The binder covers a largely nonpolar surface of a bacterial DUF2267 domain-containing protein, formed by several helices, a glycine-rich stretch and the end of the chain. All structures and effects here come from a structure prediction model, and real binding may differ.

Target sequence: MHELVRRVSENIGISTDTADTALRIVLNFLDRDGPSDKVHELAEKLGLTDFLSAAPSGGGGLFAGLGGLVGGGAMAAFTQLSSAGLDMGEIQGLTREFVDYAREHAGSDLVDDIVGAIPGLEQFV

Starting minibinder: SKEREERLNKMFNLMKQFRKEAKKELEKANSEEEQKKVIEKQIKKTIKRARKQGLTKEHIRGMLYFLLGKAVPIFIDFIDEALN

Folding the sequences together gives this model.
Amino acid sequence: MHELVRRVSENIGISTDTADTALRIVLNFLDRDGPSDKVHELAEKLGLTDFLSAAPSGGGGLFAGLGGLVGGGAMAAFTQLSSAGLDMGEIQGLTREFVDYAREHAGSDLVDDIVGAIPGLEQFV
Amino acid sequence: SKEREERLNKMFNLMKQFRKEAKKELEKANSEEEQKKVIEKQIKKTIKRARKQGLTKEHIRGMLYFLLGKAVPIFIDFIDEALN
């Protein structure tokens, strides 16, 4: 079990299975909507490369089913987190724990580059 | 901060409502032009709701950008006009 999975589980009060699932959702969201090269660098520095699955063929072109496109990475991620059992407070806590851990272990510059590359993400971190 | 948490809750609920309502209307749409009009209408509704909840123009813009993700370029001019 990865240290971050345990840290998230303990600090926000969710099961380790839920924390593992949630972190996979977050990391894959960053990979799909953000700068994939920097997200892979982040994953390597955190020891989380196994959490990045091959991206499913999804989130295709601008009009590839606007329901999926409008709920793109961000809303798909929120829907997946909600389906995994996280409420809004737990999602906010998960985000805070992930960002804090990432800054501690991979550096603030890399994290800021990733966050800054996704429109509107800054408001939620 | 408690204020930031309350704002994020408002934004999250607004985005959830946007997705729920847009999904229903997108199921009826038969072209990209119809899909675009559905989304534009939903953007306007969401802006009105967000203003009633006291969100600022900049908070609403950021929320819509985050919600629309890669679709932002399609709607950026529409969003700017609707917020003006």

Each candidate mutates the baseline, the best binder so far, and is compared with it. Mutations carry forward only when a candidate becomes the baseline.

## Candidate 1

Binder Phe12 rests against target Phe78 and Met88, while binder Leu26 grazes target Gly67. What follows from mutating phenylalanine 12 to serine and leucine 26 to arginine?

Prediction: The pair is predicted to impair binding. No reliable pose emerges; losing the ring may matter, but neither mutation is isolated.

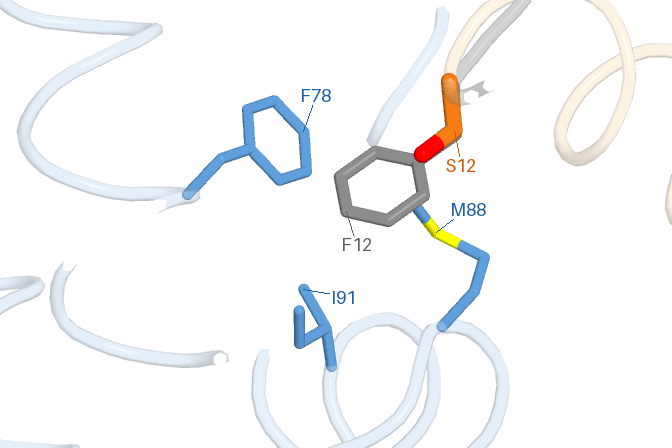
Phenylalanine 12 (gray) to serine (orange), with target Phe78, Met88 and Ile91 (blue). In every panel, a dashed line is a polar contact in that particular model; the description keeps to bonds found in a majority of the models.

## Candidate 2

On the binder's third helix, Phe66 nestles among target Phe29, Ala74, Phe78, Gly120, Leu121 and Phe124. How does phenylalanine 66 to tryptophan fare?

Prediction: It is predicted to destabilize the complex. The binder's placement becomes uncertain, perhaps because the larger ring crowds this pocket.

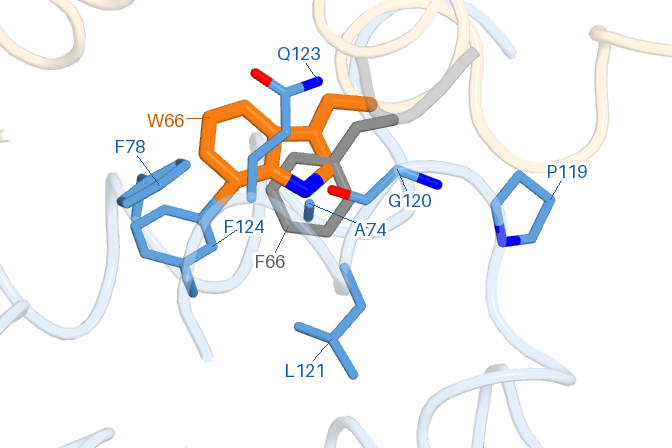
Phenylalanine 66 to tryptophan, with target Phe78, Leu121 and Phe124.

## Candidate 3

The neighboring binder residue, Leu67, lies against target Met75. What does leucine 67 to alanine do?

Prediction: Binding is predicted to stay about the same. Alanine only brushes target Gly71, but binder Lys70 now meets target Asp33, possibly compensating.

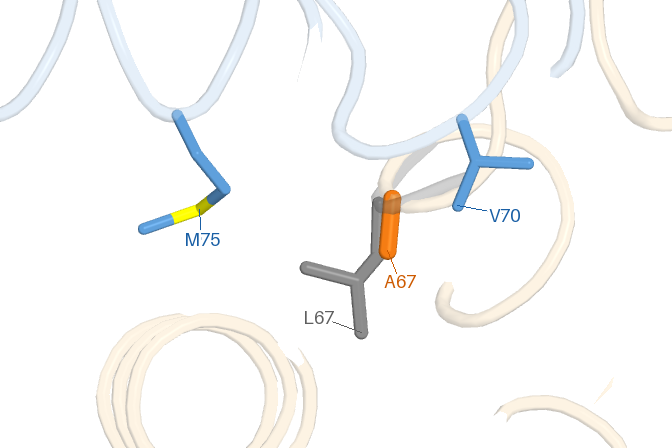
Leucine 67 to alanine, with target Val70 and Met75.

## Candidate 4

Binder Leu8 contacts target Gln92 and Phe124, and binder Ile39 contacts target Val70. What about leucine 8 to tyrosine with isoleucine 39 to tryptophan?

Prediction: The complex is predicted to be about as stable. Tyrosine keeps the same partners and tryptophan adds target Leu66 and Leu69, so extra contact need not help.

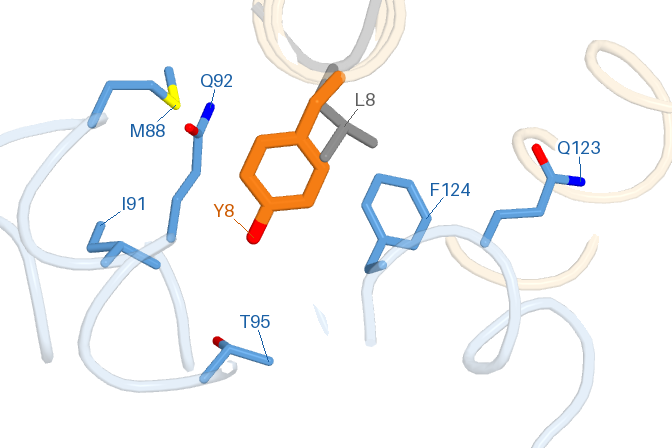
Leucine 8 to tyrosine, with target Gln92 and Phe124.

## Candidate 5

Early in the binder's first helix, Glu5 just reaches target Gln92. What is the effect of glutamate 5 to histidine?

Prediction: This candidate is predicted to bind about as tightly. Histidine hydrogen-bonds to target Gln92, perhaps merely replacing a bond to water.

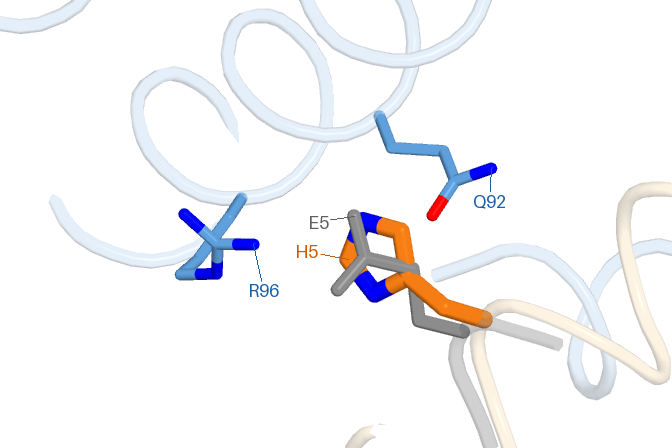
Glutamate 5 to histidine, with target Gln92 and Arg96.

## Candidate 6

Binder Leu68, on the third helix, leans on target Val70. What comes of leucine 68 to methionine?

Prediction: Little change in binding is predicted. Methionine only skims target Leu69, though a new contact between binder Phe75 and target Leu66 may offset the lost packing.

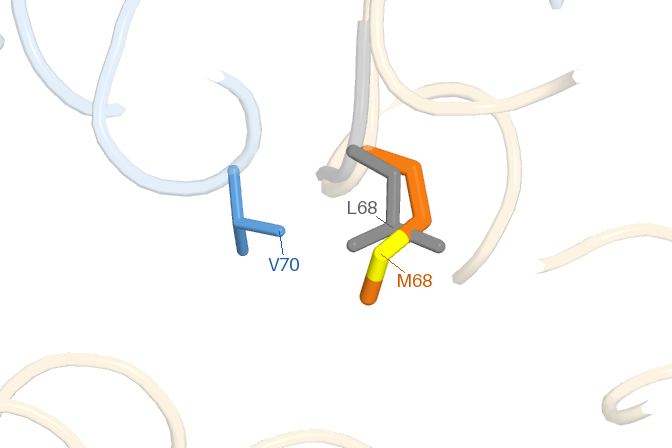
Leucine 68 to methionine, with target Val70.

## Candidate 7

Binder Gln35 touches target Leu66, and binder Phe66 occupies the target's nonpolar pocket. How do glutamine 35 to glutamate and phenylalanine 66 to tyrosine fare together?

Prediction: The candidate is predicted to bind more weakly, with no dependable pose. Burying a hydroxyl may be costly, as may placing a charge beside leucine.

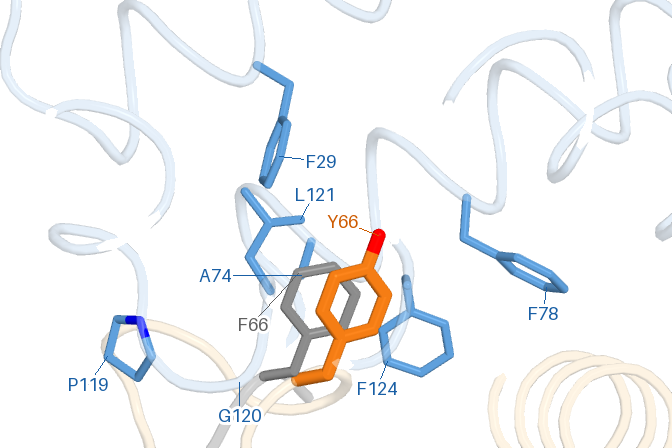
Phenylalanine 66 to tyrosine, with target Phe29, Phe78 and Phe124.

## Candidate 8

Binder Glu32 has no consistent target partner, whereas binder Phe66 meets target Phe29, Phe78 and Phe124. What follows from glutamate 32 to valine with phenylalanine 66 to lysine?

Prediction: Together they are predicted to destabilize the complex severely. The binder cannot be placed reliably. A charge in the aromatic pocket is the likelier cause, though it is not tested alone.

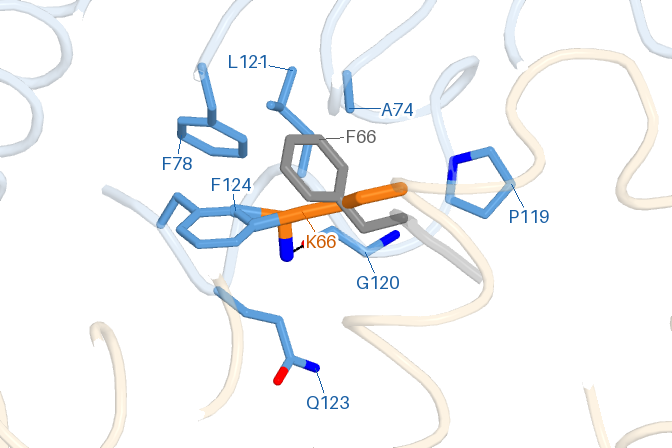
Phenylalanine 66 to lysine, with target Phe78, Leu121 and Phe124.

## Candidate 9

Binder Leu8 sits against target Gln92 and Phe124, and binder Phe12 against target Phe78 and Met88. What about leucine 8 to glutamine with phenylalanine 12 to tyrosine?

Prediction: The pair is predicted to improve binding greatly, and this candidate becomes the baseline. Glutamine still touches target Phe124 and hydrogen-bonds to target Gln92 and the Gln123 backbone, while tyrosine keeps the old ring's partners. Binder Arg4 and Glu5 gain hydrogen bonds to target Glu122 and Gln92, respectively, and binder Phe66 reaches target Ile118. This polar network plausibly helps, although either mutation could contribute.

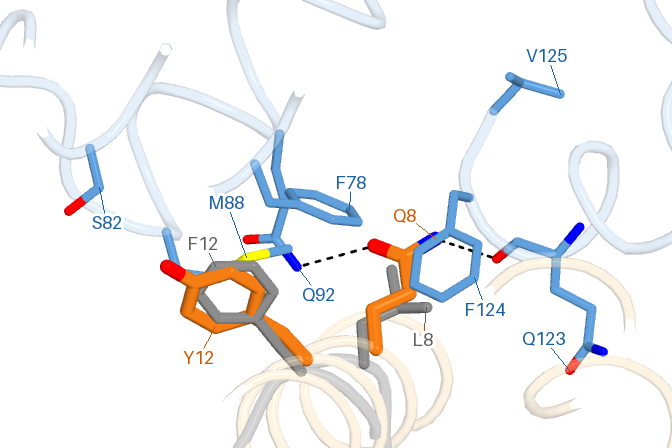
Leucine 8 to glutamine and phenylalanine 12 to tyrosine, with target Phe78, Met88, Gln92 and Gln123.

## Candidate 10

Binder Gln8 now links target Gln92, Gln123 and Phe124. What does glutamine 8 to serine do?

Prediction: This binder is predicted to bind far more weakly. Serine hardly reaches those residues, and binder Arg4 and Glu5 lose hydrogen bonds to target Gln123 and Gln92, respectively. Polarity without length seems insufficient.

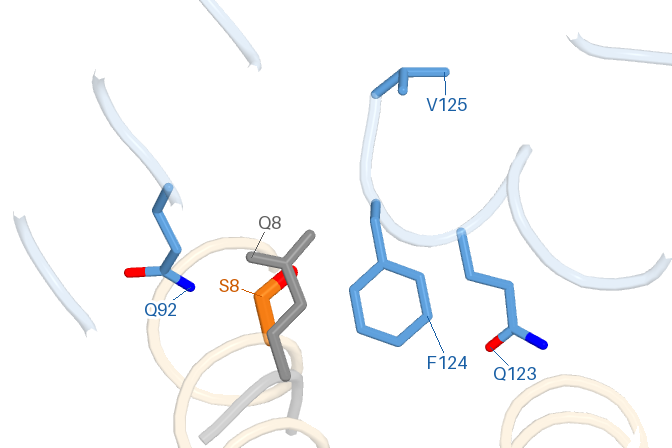
Glutamine 8 to serine, with target Gln92, Gln123 and Phe124.

## Candidate 11

Binder Met11 lies against target Gln123 and Phe124. How does methionine 11 to lysine fare?

Prediction: It is predicted to impair binding sharply. Lysine keeps both partners, hydrogen-bonding to target Gln123, but binder Arg4, Glu5 and Gln8 lose hydrogen bonds, and Arg4 sits near the like-charged target Arg96. The new charge probably unsettles this network.

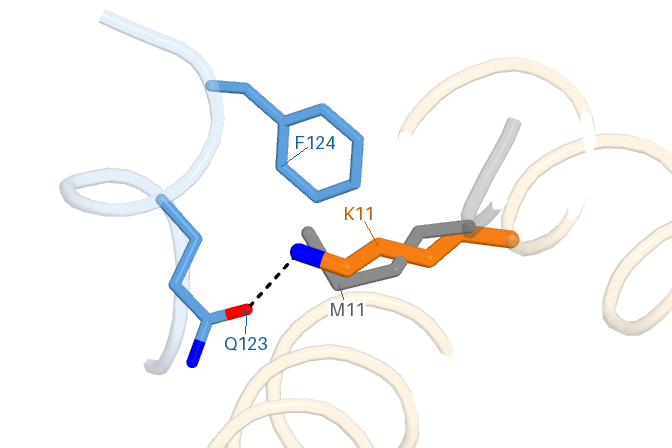
Methionine 11 to lysine, with target Gln123 and Phe124.

## Candidate 12

Binder Arg19 hydrogen-bonds to the backbone of target Val70 and Gly71 and touches target Met75. What comes of arginine 19 to histidine?

Prediction: The mutation is predicted to stabilize the complex and joins the baseline. Histidine keeps only the contact with target Met75. The contacts do not explain the gain; perhaps a less flexible, mostly neutral side chain suits this nonpolar patch.

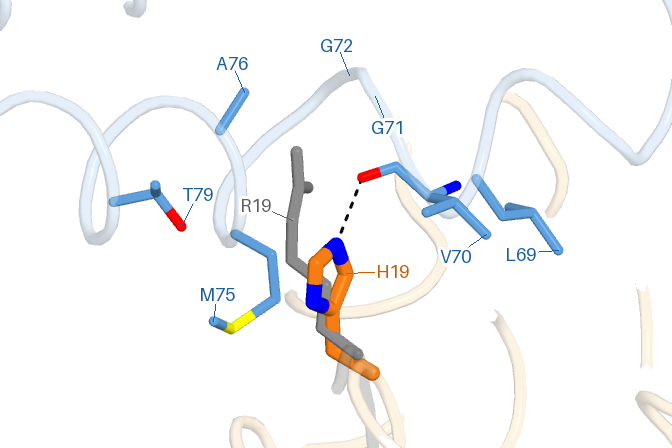
Arginine 19 to histidine, with target Val70, Gly71 and Met75.

## Candidate 13

Binder Met15 presses against target Phe78 and Phe124. What is the effect of methionine 15 to isoleucine?

Prediction: Much weaker binding is predicted. Both contacts persist, while elsewhere the binder gains packing with target Ile91 and Phe63 and loses a hydrogen bond to target Arg32. The cause is unclear, but branched isoleucine may fit the rings less well.

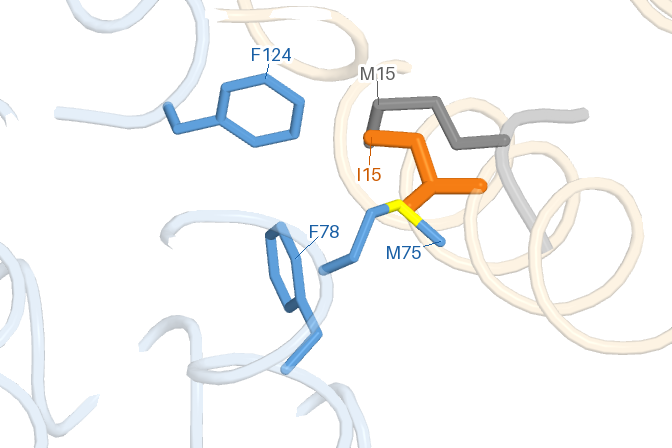
Methionine 15 to isoleucine, with target Met75, Phe78 and Phe124.

## Candidate 14

Binder Gln8 hydrogen-bonds to target Gln92 and Gln123 and touches target Phe124. What happens on reverting glutamine 8 to leucine?

Prediction: The reversion is predicted to impair binding. Leucine contacts target Gln92 and Phe124 without hydrogen-bonding, and binder Arg4 and Glu5 also lose bonds. This isolates glutamine's contribution, which probably depends on its amide.

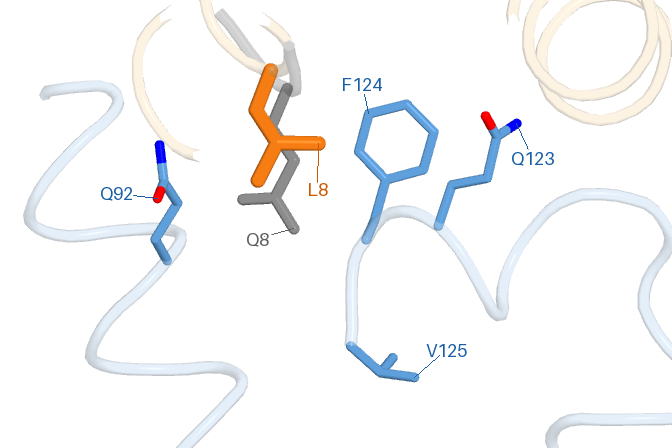
Glutamine 8 to leucine, with target Gln92, Gln123 and Phe124.

## Candidate 15

Binder Tyr12 meets target Phe78 and Met88, and binder Lys23 meets target Val70. What about tyrosine 12 to valine with lysine 23 to valine?

Prediction: These mutations are predicted to destabilize the complex. Both positions keep their partners and binder Val12 adds target Phe124, but binder Glu5 stops packing against target Gln92. Valine may fill the ring's space poorly, though either mutation could be responsible.

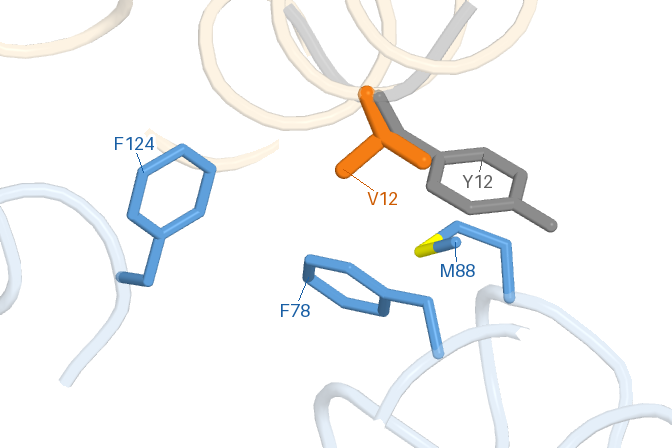
Tyrosine 12 to valine, with target Phe78, Met88 and Phe124.

## Candidate 16

Binder Lys16 grazes target Met75, and binder Lys23 rests on target Val70. How do lysine 16 to leucine and lysine 23 to glutamate fare?

Prediction: The candidate is predicted to bind more weakly. Leucine remains peripheral and glutamate has no lasting target contact. Lost packing or the shift toward negative charge may be the cause.

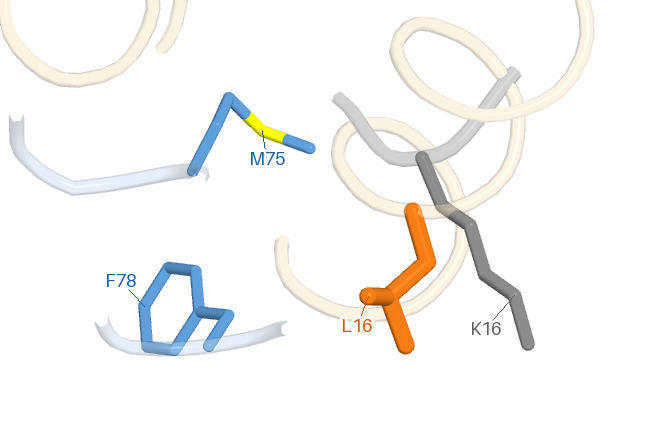
Lysine 16 to leucine, with target Met75 and Phe78.

## Candidate 17

Binder Asn9 hydrogen-bonds to target Gln92, while binder Leu26 has no regular target partner. What follows from asparagine 9 to valine with leucine 26 to alanine?

Prediction: This candidate is predicted to bind more tightly and becomes the baseline. Valine only brushes target Met88 and Gln92, and alanine stays unengaged. On the binder's second helix, Glu32 now meets target Leu66, and binder Gln35 hydrogen-bonds to the backbone of target Leu66 and Gly67. The binder may settle more favorably, but neither mutation can be credited alone.

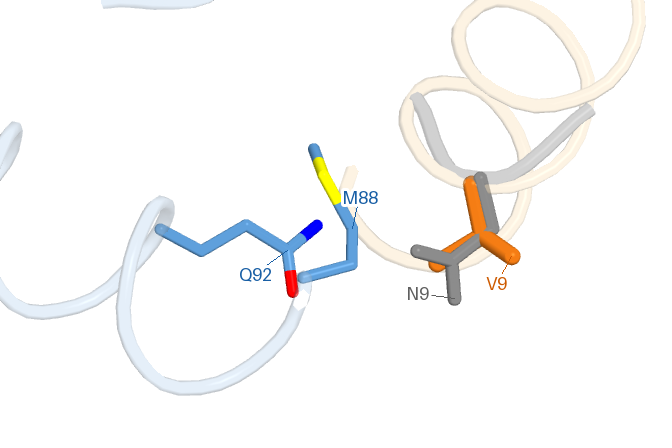
Asparagine 9 to valine, with target Met88 and Gln92.

## The resulting design

Candidate 17 is the best overall and is predicted, with a confidently modelled interface, to bind far more tightly than the starting binder. It carries forward Gln8, Val9, Tyr12, His19 and Ala26.

Final sequence: SKEREERQVKMYNLMKQFHKEAKKEAEKANSEEEQKKVIEKQIKKTIKRARKQGLTKEHIRGMLYFLLGKAVPIFIDFIDEALN

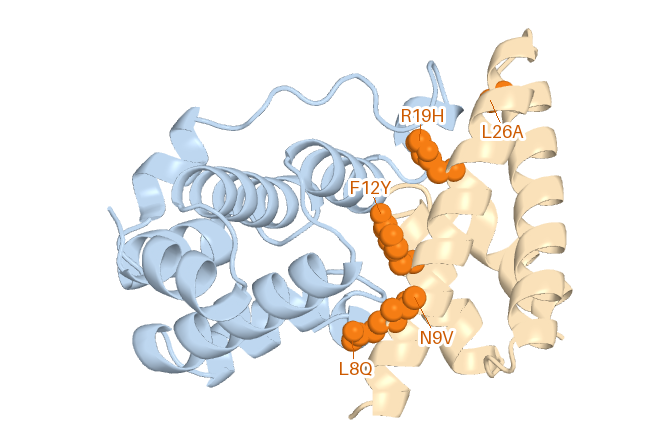
The final complex, with the target pale blue, the binder pale orange and the mutated side chains as orange spheres.

The predictions favor a nonpolar core around target Phe78 and Phe124, supplied by binder Phe66, flexible methionines at 11 and 15, and probably an aromatic ring at 12. Beside it, they favor binder Gln8, long and polar enough to join Arg4 and Glu5 in a hydrogen-bond network spanning target Gln92 and the target's C-terminal backbone. At binder position 19, histidine is preferred to arginine, and Val9 and Ala26 are favored as a pair.

The predictions argue against enlarging binder residue 66 and, less certainly, making it polar or charged. They also disfavor lysine at 11, isoleucine at 15, serine or leucine at 8, and possibly shrinking residue 12 or replacing Lys23.